# Designing a minibinder against a DUF2889 domain-containing protein

The target is a DUF2889 domain-containing protein from Candidatus Lokiarchaeota archaeon.

Target sequence: MSEDTLSFNRNKFVGIEKKDEETYLVYGTIEDNLYAHEIQFEFDLNEMKITTIKGHMRRFTTPLCPPAANFLQNAVGLKLGPGYTSKVKREIARPGCRHFGNLLNECLDSIIPSILVSKWREMKEDNPEITRKEFLNEISIDYPIFKQYCVLLSDESPLRE

Starting binder sequence: DDDEEFETPFARRMRRLFAAQLVRFAAAVLEADGGRSKRSRSIASSLLERASLTLQPSHSFFE

Folding the sequences together gives this model.
Amino acid sequence: MSEDTLSFNRNKFVGIEKKDEETYLVYGTIEDNLYAHEIQFEFDLNEMKITTIKGHMRRFTTPLCPPAANFLQNAVGLKLGPGYTSKVKREIARPGCRHFGNLLNECLDSIIPSILVSKWREMKEDNPEITRKEFLNEISIDYPIFKQYCVLLSDESPLRE
Amino acid sequence: DDDEEFETPFARRMRRLFAAQLVRFAAAVLEADGGRSKRSRSIASSLLERASLTLQPSHSFFE
């Protein structure tokens, strides 16, 4: 067996920074032995929606032109709510590029955890004695959308009855 | 061009962070067996090459 046998692996990487009190900057890349695609977008925390987005193919196997990345514009205005994963699949992945669709969903899936990390840090700094239960209860009130993602975010979860 | 239209300080910072992560993956692969396996060295070399490519302008895989 050749010592140059290539092992395939694929990475998805998401980086998020806070631009200001109402906006996240989100970067994502899906990268493997064949492809390297990246997106960056702005996410409005008040309406929980994408406001601008760009896509870029850094490595590709054919001279696929920008039109496949242009379907990312269908994501402008997309809200982080019920069914967003299916909407991305329908409007970005299927008509354009499944790699961009998969990547966008990975980025959107990372937004709520990023908010939790930020809020936990803030609330722990303000109240070092705050418990996990107290934190989760308060965050559920401030961000009702979290109840749709994790039953443990509220003692009043719909899954209890 | 497309490279320049995408570039922002934020994107460049994040891309460099990702490239650094690929280098750490390569190091972890080599550390697991001290670089003794040809397979481990091949995987690490591929990851290091891709880290370098991540920082270069867009290009075709066949280039």
């Amino acid at each position: 067996m050749s010592e140059d046998t290539l092992s395939f692996n694929r990475n998805k990487f998401v980086g998020i920074e806070k631009k200001d009190e109402e906006t996240y900057l989100v970067y994502g890349t899906i990268e493997d032995n064949l492809y390297a695609h990246e997106i960056q977008f702005e996410f409005d925390l008040n309406e929980m929606k994408i406001t601008t987005i760009k896509g870029h193919m850094r490595r590709f196997t054919t001279p696929l032109c920008p039109p496949a990345a242009n379907f990312l514009q269908n994501a402008v205005g997309l809200k982080l709510g019920p069914g967003y994963t299916s909407k991305v699949k329908r409007e970005i992945a299927r008509p354009g590029c499944r790699h961009f669709g998969n990547l966008l969903n990975e980025c959107l899936d990372s937004i709520i955890p990023s908010i939790l990390v930020s809020k936990w840090r803030e609330m722990k700094e303000d109240n070092p004695e705050i418990t996990r239960k107290e934190f989760l209860n308060e965050i559920s009130i401030d961000y009702p959308i979290f109840k749709q993602y994790c039953v443990l975010l509220s003692d009043e979860s719909p899954l209890r009855e | 061009d497309d490279d320049e239209e995408f570039e922002t300080p934020f994107a460049r910072r994040m891309r460099r962070l990702f490239a650094a992560q690929l280098v750490r993956f390569a190091a972890a692969v080599l550390e697991a067996d001290g670089g003794r396996s040809k397979r481990s060295r091949s995987i690490a070399s591929s990851l290091l090459e891709r880290a370098s490519l991540t920082l270069q302008p867009s290009h075709s895989f066949f280039e």

All structures here are predicted, and every binding outcome is computed from their interfaces rather than measured.

## Helix 3 and the middle of helix 2

Round 1 introduces Ile43→Met + Ser46→Asn into the starting binder, and predicted affinity rises. Both positions lie in helix 3. Ile43 rests against target Ser7, which the more flexible methionine only grazes, and position 46 just brushes target Asn33 before and after. Binder Lys38 also loses its packing with target Glu3. These contacts do not explain the gain, but both substitutions are carried forward and this design becomes the current lead.

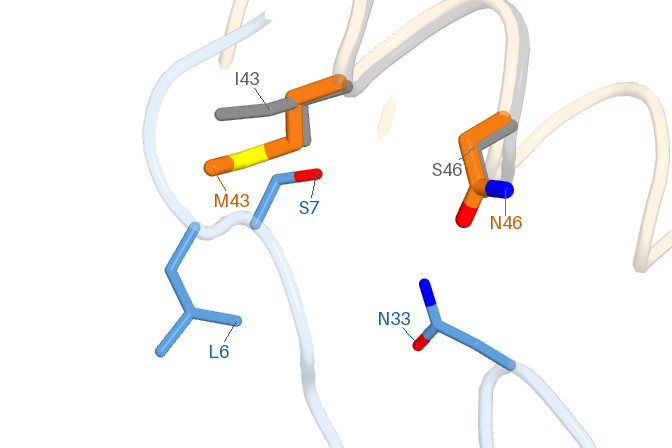
Ile43→Met + Ser46→Asn near target Leu6, Ser7 and Asn33, with old side chains in gray, new ones in orange and target residues in blue. In every panel, a dashed line is a polar contact in that particular model; the text goes by what most predictions agree on, which may be fewer bonds.

In round 2, Phe18→His + Leu53→Glu gives lower predicted affinity than the current lead. Phe18, in helix 2, covers target Asn11, Phe13, Thr29 and Glu31. Histidine stays against the same patch but meets Asn11 through a hydrogen bond. In helix 3, Glu53 replaces leucine's packing against target Arg59 with a salt bridge and adds a backbone hydrogen bond to target Arg58. Polar groups must shed water to pair up, so the new bonds may not repay the lost nonpolar contact. The pair is dropped.

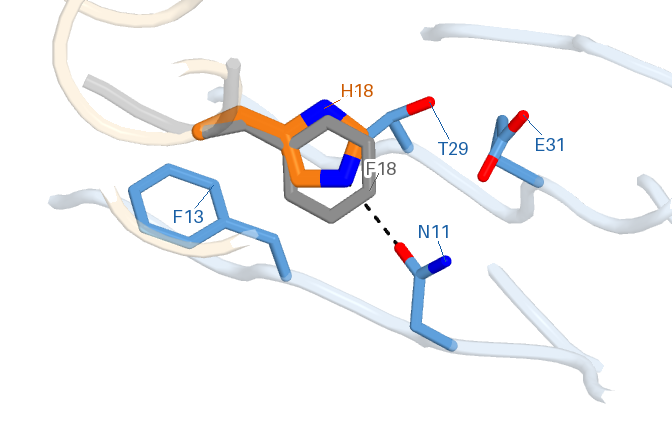
Phe18→His beside target Asn11, Phe13, Thr29 and Glu31.

With Asp3→Tyr + Phe18→Trp in round 3, predicted affinity falls sharply. Asp3, in helix 1, lies against target His56 and hydrogen-bonds to it, whereas tyrosine finds no stable partner. Trp18 reaches the same target residues as phenylalanine. The lost His56 contact could be responsible, as could a poorer fit of the larger ring, and neither substitution is kept.

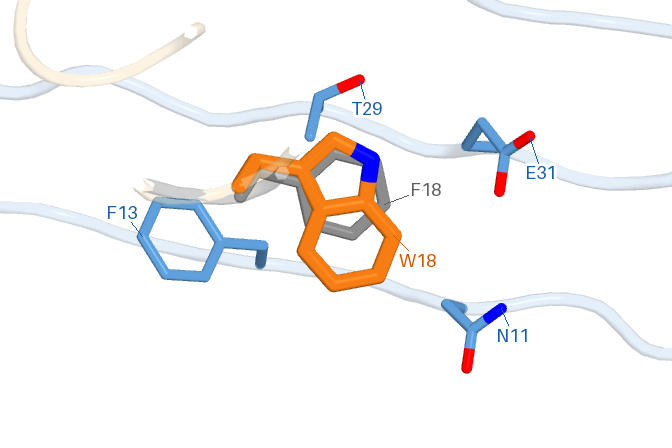
Phe18→Trp beside target Asn11, Phe13, Thr29 and Glu31.

## The target's strands around Tyr27

Round 4 tests Asp3→Glu + Phe10→Thr, and predicted affinity decreases. Glu3 on the binder keeps the acid's charge and still touches target His56, but the longer side chain loses the hydrogen bond. Phe10, in helix 2, spreads across target Glu17, Leu25, Val26 and Tyr27. The small threonine reaches only Glu17, to which it hydrogen-bonds. Giving up the nonpolar part of this patch is a plausible cost, and the current lead stands.

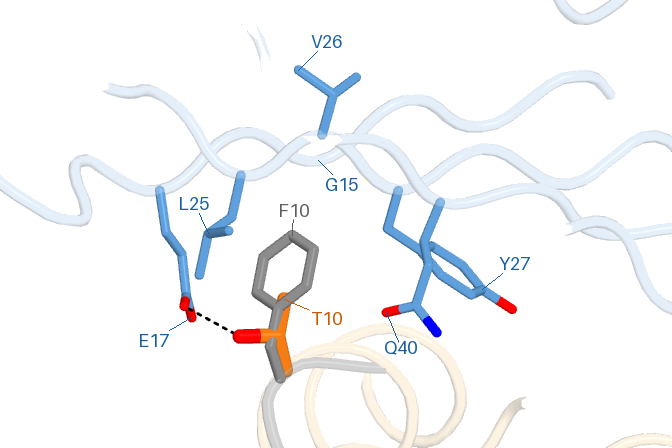
Phe10→Thr facing target Glu17, Leu25, Val26 and Tyr27.

Round 5, Arg15→Gln + Phe25→Ser in helix 2, is predicted to be harmless, with affinity about unchanged. Arg15 forms a salt bridge with target Glu38 but also lies against the like-charged target Arg58. Neutral glutamine hydrogen-bonds to Glu38 and leans on target Tyr27, while binder Glu7 gains a salt bridge to Arg58. Lost attraction and relieved repulsion may roughly cancel. Phe25 only skims target Asn11, so serine has little contact to lose. With no gain, the pair is not adopted.

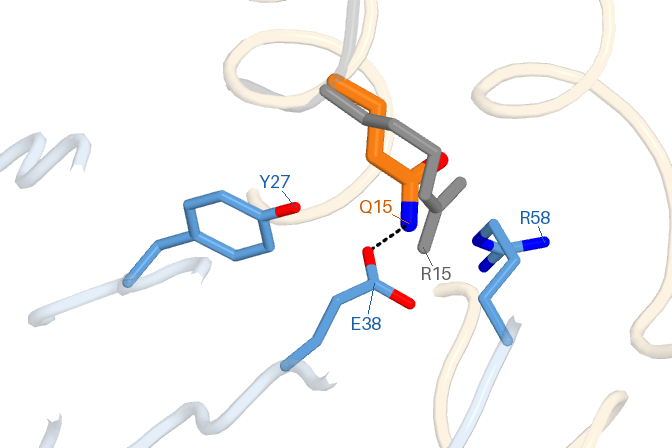
Arg15→Gln among target Tyr27, Glu38 and Arg58.

Phe6→Asn + Phe10→His, in round 6, makes predicted affinity much lower. Phe6, in helix 1, nestles among target Tyr27, Glu38, Ile39, Gln40, Lys54, Gly55 and His56. Asparagine keeps only the backbone hydrogen bond to Gln40. Hydrogen bonds from binder Glu5 and Thr8 also disappear, as does the salt bridge from binder Arg15. His10 retains phenylalanine's neighbors, though with a more polar ring. Emptying the Phe6 site is the most visible damage, and the design is set aside.

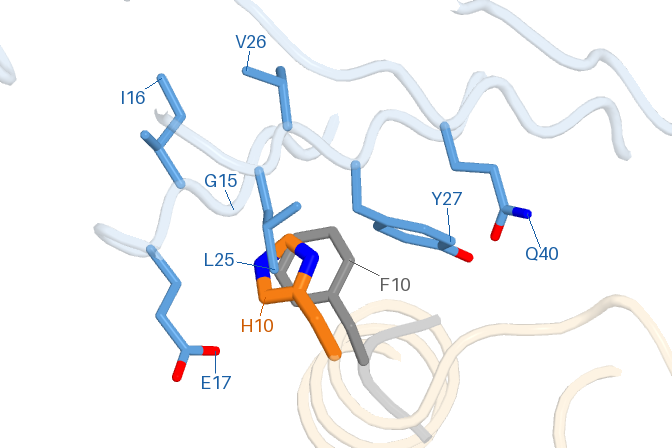
Phe10→His against target Glu17, Leu25, Val26 and Tyr27.

Round 7 combines Phe10→Tyr + Arg50→Ala and is predicted to be very harmful. Tyrosine preserves the ring's contacts, extends to target Gln40 and hydrogen-bonds to the target backbone at Gly15, Leu25 and Tyr27. Arg50, in helix 3, supplies a salt bridge to target Glu31, a hydrogen bond to target Asn9 and packing against target Asp32. Alanine leaves only a faint touch on Glu31. Losing that network probably matters, although burying tyrosine's hydroxyl could also carry a cost. Both substitutions are discarded.

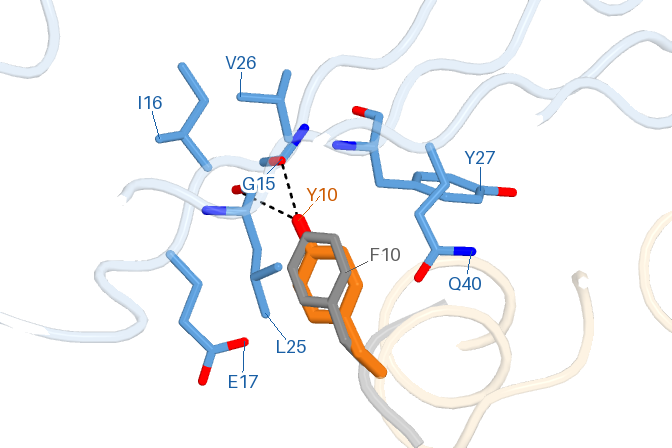
Phe10→Tyr with target Gly15, Glu17, Leu25, Val26, Tyr27 and Gln40.

Predicted affinity falls with the Phe6→Gly + Leu17→Arg of round 8. Glycine has no side chain to fill the Phe6 site and makes just a backbone hydrogen bond to target Lys54. Nearby, binder Asp3 lets go of target His56, suggesting that the ring helps position helix 1. In helix 2, Arg17 trades leucine's contact with target Phe13 for a salt bridge to target Glu17. The current lead is unchanged.

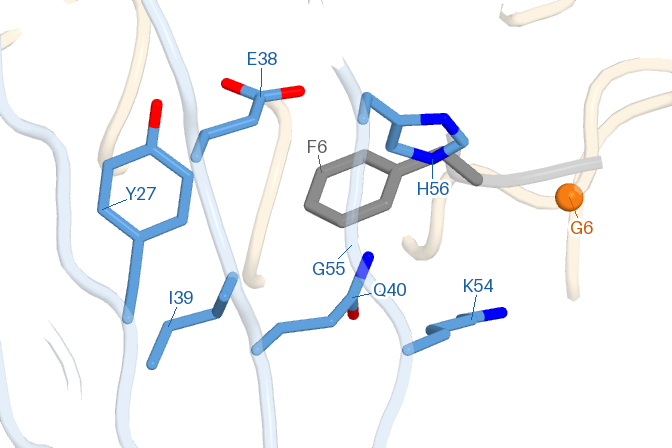
Phe6→Gly at the site lined by target Tyr27, Glu38, Ile39, Gln40, Lys54, Gly55 and His56.

In round 9, Phe10→Met + Arg50→His brings a large decrease in predicted affinity. Methionine touches target Leu25, Tyr27 and Gln40 but loses the ring's contacts with target Glu17 and Val26. His50 hydrogen-bonds to target Asn9 and Glu31, yet is mostly uncharged and makes no salt bridge. Together with round 7, this suggests that a long, positive side chain suits the acidic Glu31 and Asp32, despite target Arg59 nearby. Both rounds also alter Phe10, so the inference is tentative. Neither substitution is retained.

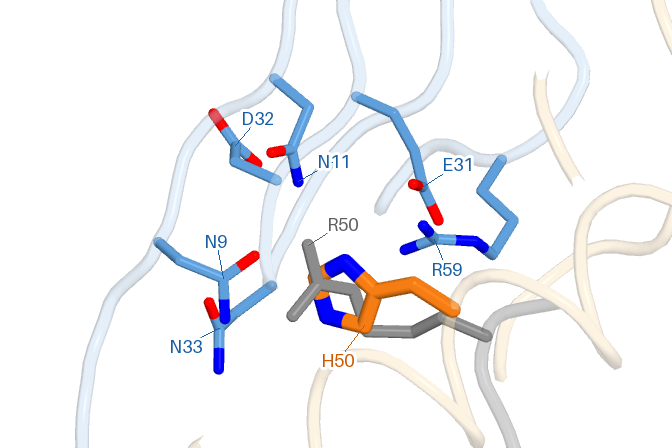
Arg50→His near target Asn9, Glu31, Asp32, Asn33 and Arg59.

## Helix 1 and the pocket beside target Lys54

Round 10 makes Phe6→Ser + Phe25→Leu, for which predicted affinity is lower. The small, polar serine has only a glancing contact with target Lys54. Binder Asp3 again loses target His56, and binder Arg15 loses its salt bridge to target Glu38. Leu25 remains as peripheral as the phenylalanine it replaces, so position 6 is the likelier cause. The pair is left behind.

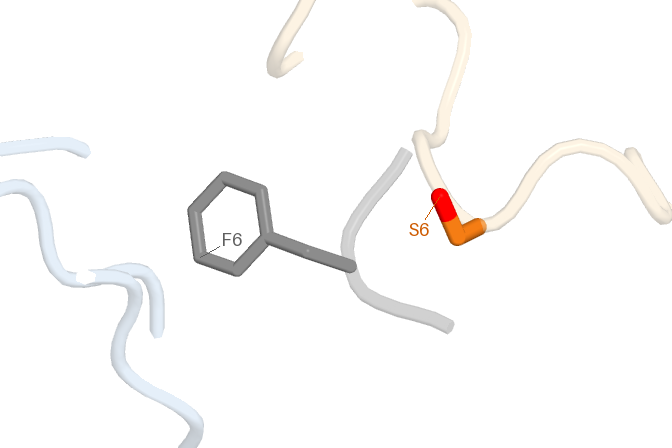
Phe6→Ser, with the old binder laid onto the new pose and no target residue close enough to be drawn.

Predicted affinity decreases steeply in round 11, with Phe6→Leu + Arg15→Leu. Leu6 is hydrophobic and still touches target Gln40, Lys54 and His56, but it misses target Tyr27, Glu38, Ile39 and Gly55. A branched side chain seems a poor substitute for the flat ring. Leu15 rests on target Tyr27 and, unlike the glutamine of round 5, offers Glu38 no polar partner. This may be why the loss exceeds those seen with glycine or serine at position 6. The current lead stays.

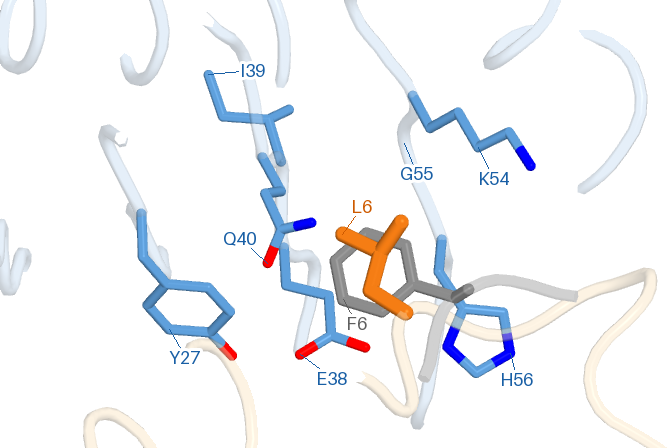
Phe6→Leu among target Tyr27, Glu38, Gln40, Lys54 and His56.

Round 12 applies Asp3→Pro + Glu5→Asp to helix 1, and predicted affinity falls. Asp5 keeps the backbone hydrogen bond to target Lys54, which needs no particular side chain. Proline makes no lasting contact with target His56. Tyrosine, glutamate and proline at position 3 all lose the His56 hydrogen bond and all appear in designs predicted to bind more weakly, which points to a preference for aspartate. The substitutions are not carried forward.

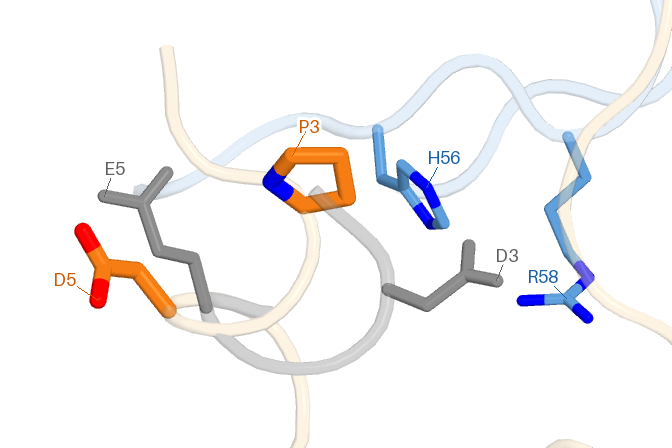
Asp3→Pro + Glu5→Asp near target His56 and Arg58.

Ala11→Glu + Pro57→Glu, in round 13, is predicted to be strongly harmful. Ala11, in helix 2, sits against target Tyr27. Glutamate instead reaches target Gln40 and forms a salt bridge with target Lys54, while binder Phe6 loses contact with target Tyr27 and Glu38. The larger, charged residue may therefore crowd the ring. Position 57, in the C-terminal loop, only grazes target Arg58 either way, although removing proline could loosen that loop. The design is dropped.

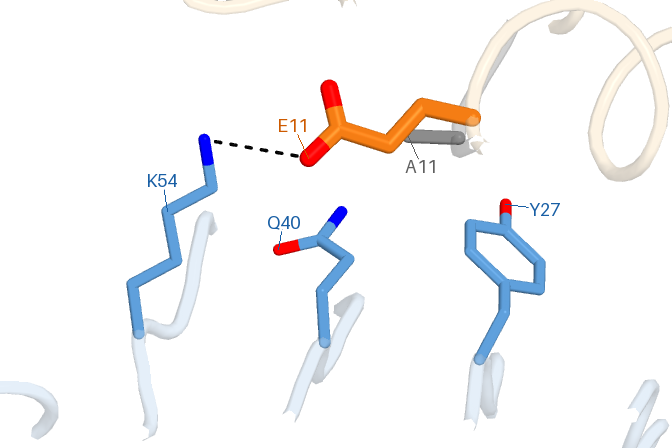
Ala11→Glu beside target Tyr27, Gln40 and Lys54.

## The C-terminal loop and neighboring contacts

Round 14 pairs Phe6→Asn + Pro57→Ala, and predicted affinity is far lower. Asn6 leaves the pocket, keeping only a slight touch on target Lys54. Ala57 stays marginal to target Arg58, but further along, binder Phe61 loses its backbone hydrogen bond with target Phe60, and binder His59 no longer lies against target Arg59. Proline's rigidity may help arrange this stretch, though the loss of Phe6 could explain the result by itself. Neither change is kept.

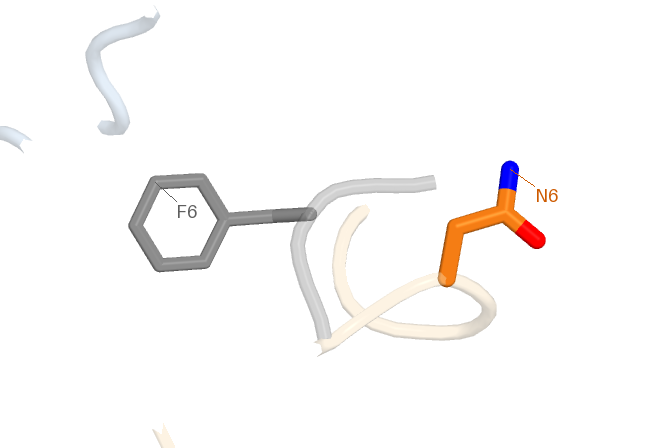
Phe6→Asn, with the old binder laid onto the new pose and no target residue near enough to be drawn.

With Thr54→Leu + Ser60→Asn in round 15, predicted affinity increases. In helix 3, Thr54 only brushes target Arg58, while the larger leucine also lightly touches target Glu31 and Ala36. In the loop, Asn60 lies against target Phe60 as serine does. Packing against target Arg59 passes from binder Leu53 to binder Phe61. The region may settle into a better fit, but these small shifts give no clear explanation and credit neither substitution alone. Both are carried forward into the new current lead.

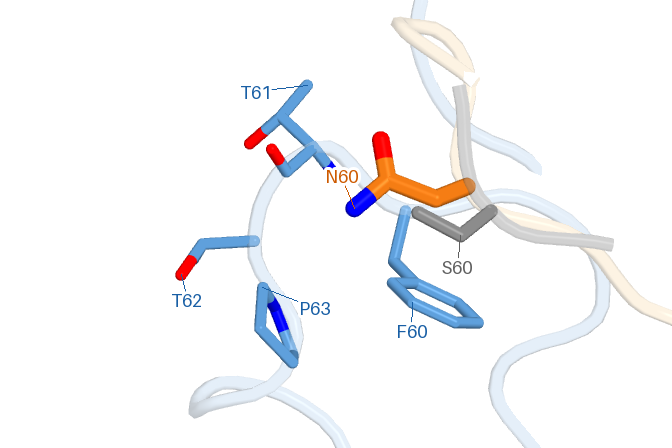
Ser60→Asn beside target Phe60, Thr61, Thr62 and Pro63.

Round 16 tries Phe18→His + Leu53→Glu on this new background, and predicted affinity falls by a large margin. His18 again hydrogen-bonds to target Asn11 and touches target Phe13 and Thr29, but now loses target Glu31. Glu53 forms a salt bridge with target Arg59, which Leu53 now hardly reaches. With little packing left to lose at position 53, suspicion rests more on the smaller, more polar ring at position 18. The pair is again rejected.

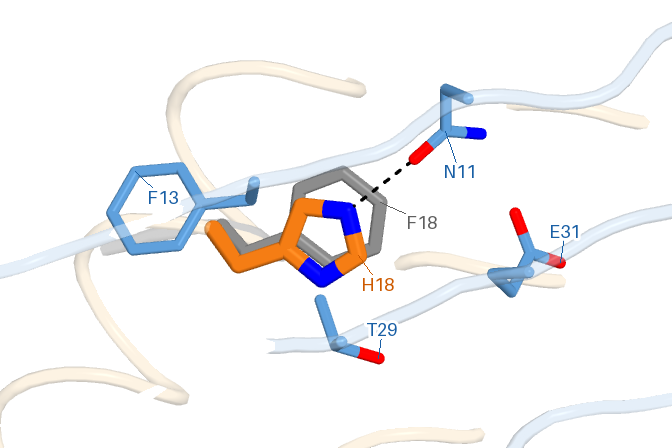
Phe18→His on the new background, with target Asn11, Phe13, Thr29 and Glu31.

## What the target wants from a binder

The best design is that of round 15, carrying Ile43→Met + Ser46→Asn + Thr54→Leu + Ser60→Asn. Its predicted affinity is much higher than that of the starting binder, and its interface is modelled with confidence.

Final binder sequence: DDDEEFETPFARRMRRLFAAQLVRFAAAVLEADGGRSKRSRSMASNLLERASLLLQPSHNFFE

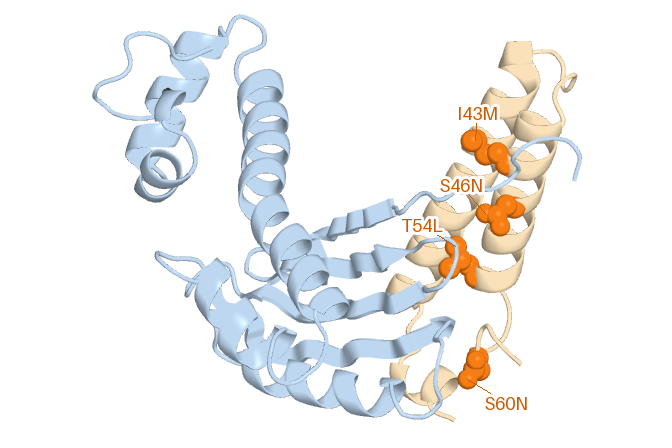
The final complex, with the target in pale blue, the binder in pale orange and side chains that differ from the start as orange spheres.

Because substitutions always come in pairs, preferences at single positions are inferences. The predictions favor phenylalanine at binder positions 6, 10 and 18, lying on the target's strands: Phe6 between Tyr27 and His56, Phe10 over Leu25 and Tyr27, and Phe18 by Phe13 and Thr29. Around these rings, they favor a short acid at position 3 for target His56, a small residue at 11, and arginine at 50 for target Glu31. Position 15 accepts arginine or glutamine as a partner for target Glu38, while position 25 appears tolerant. The binder's C-terminal loop pairs its backbone with target Arg58 and Phe60, and may benefit from Pro57.

The predicted gains come from the margins, with Met43 and Asn46 together and Leu54 and Asn60 together. The predictions discourage replacing the central rings, even with other aromatics, removing the charge at position 50, and trading nonpolar packing for new hydrogen bonds or salt bridges.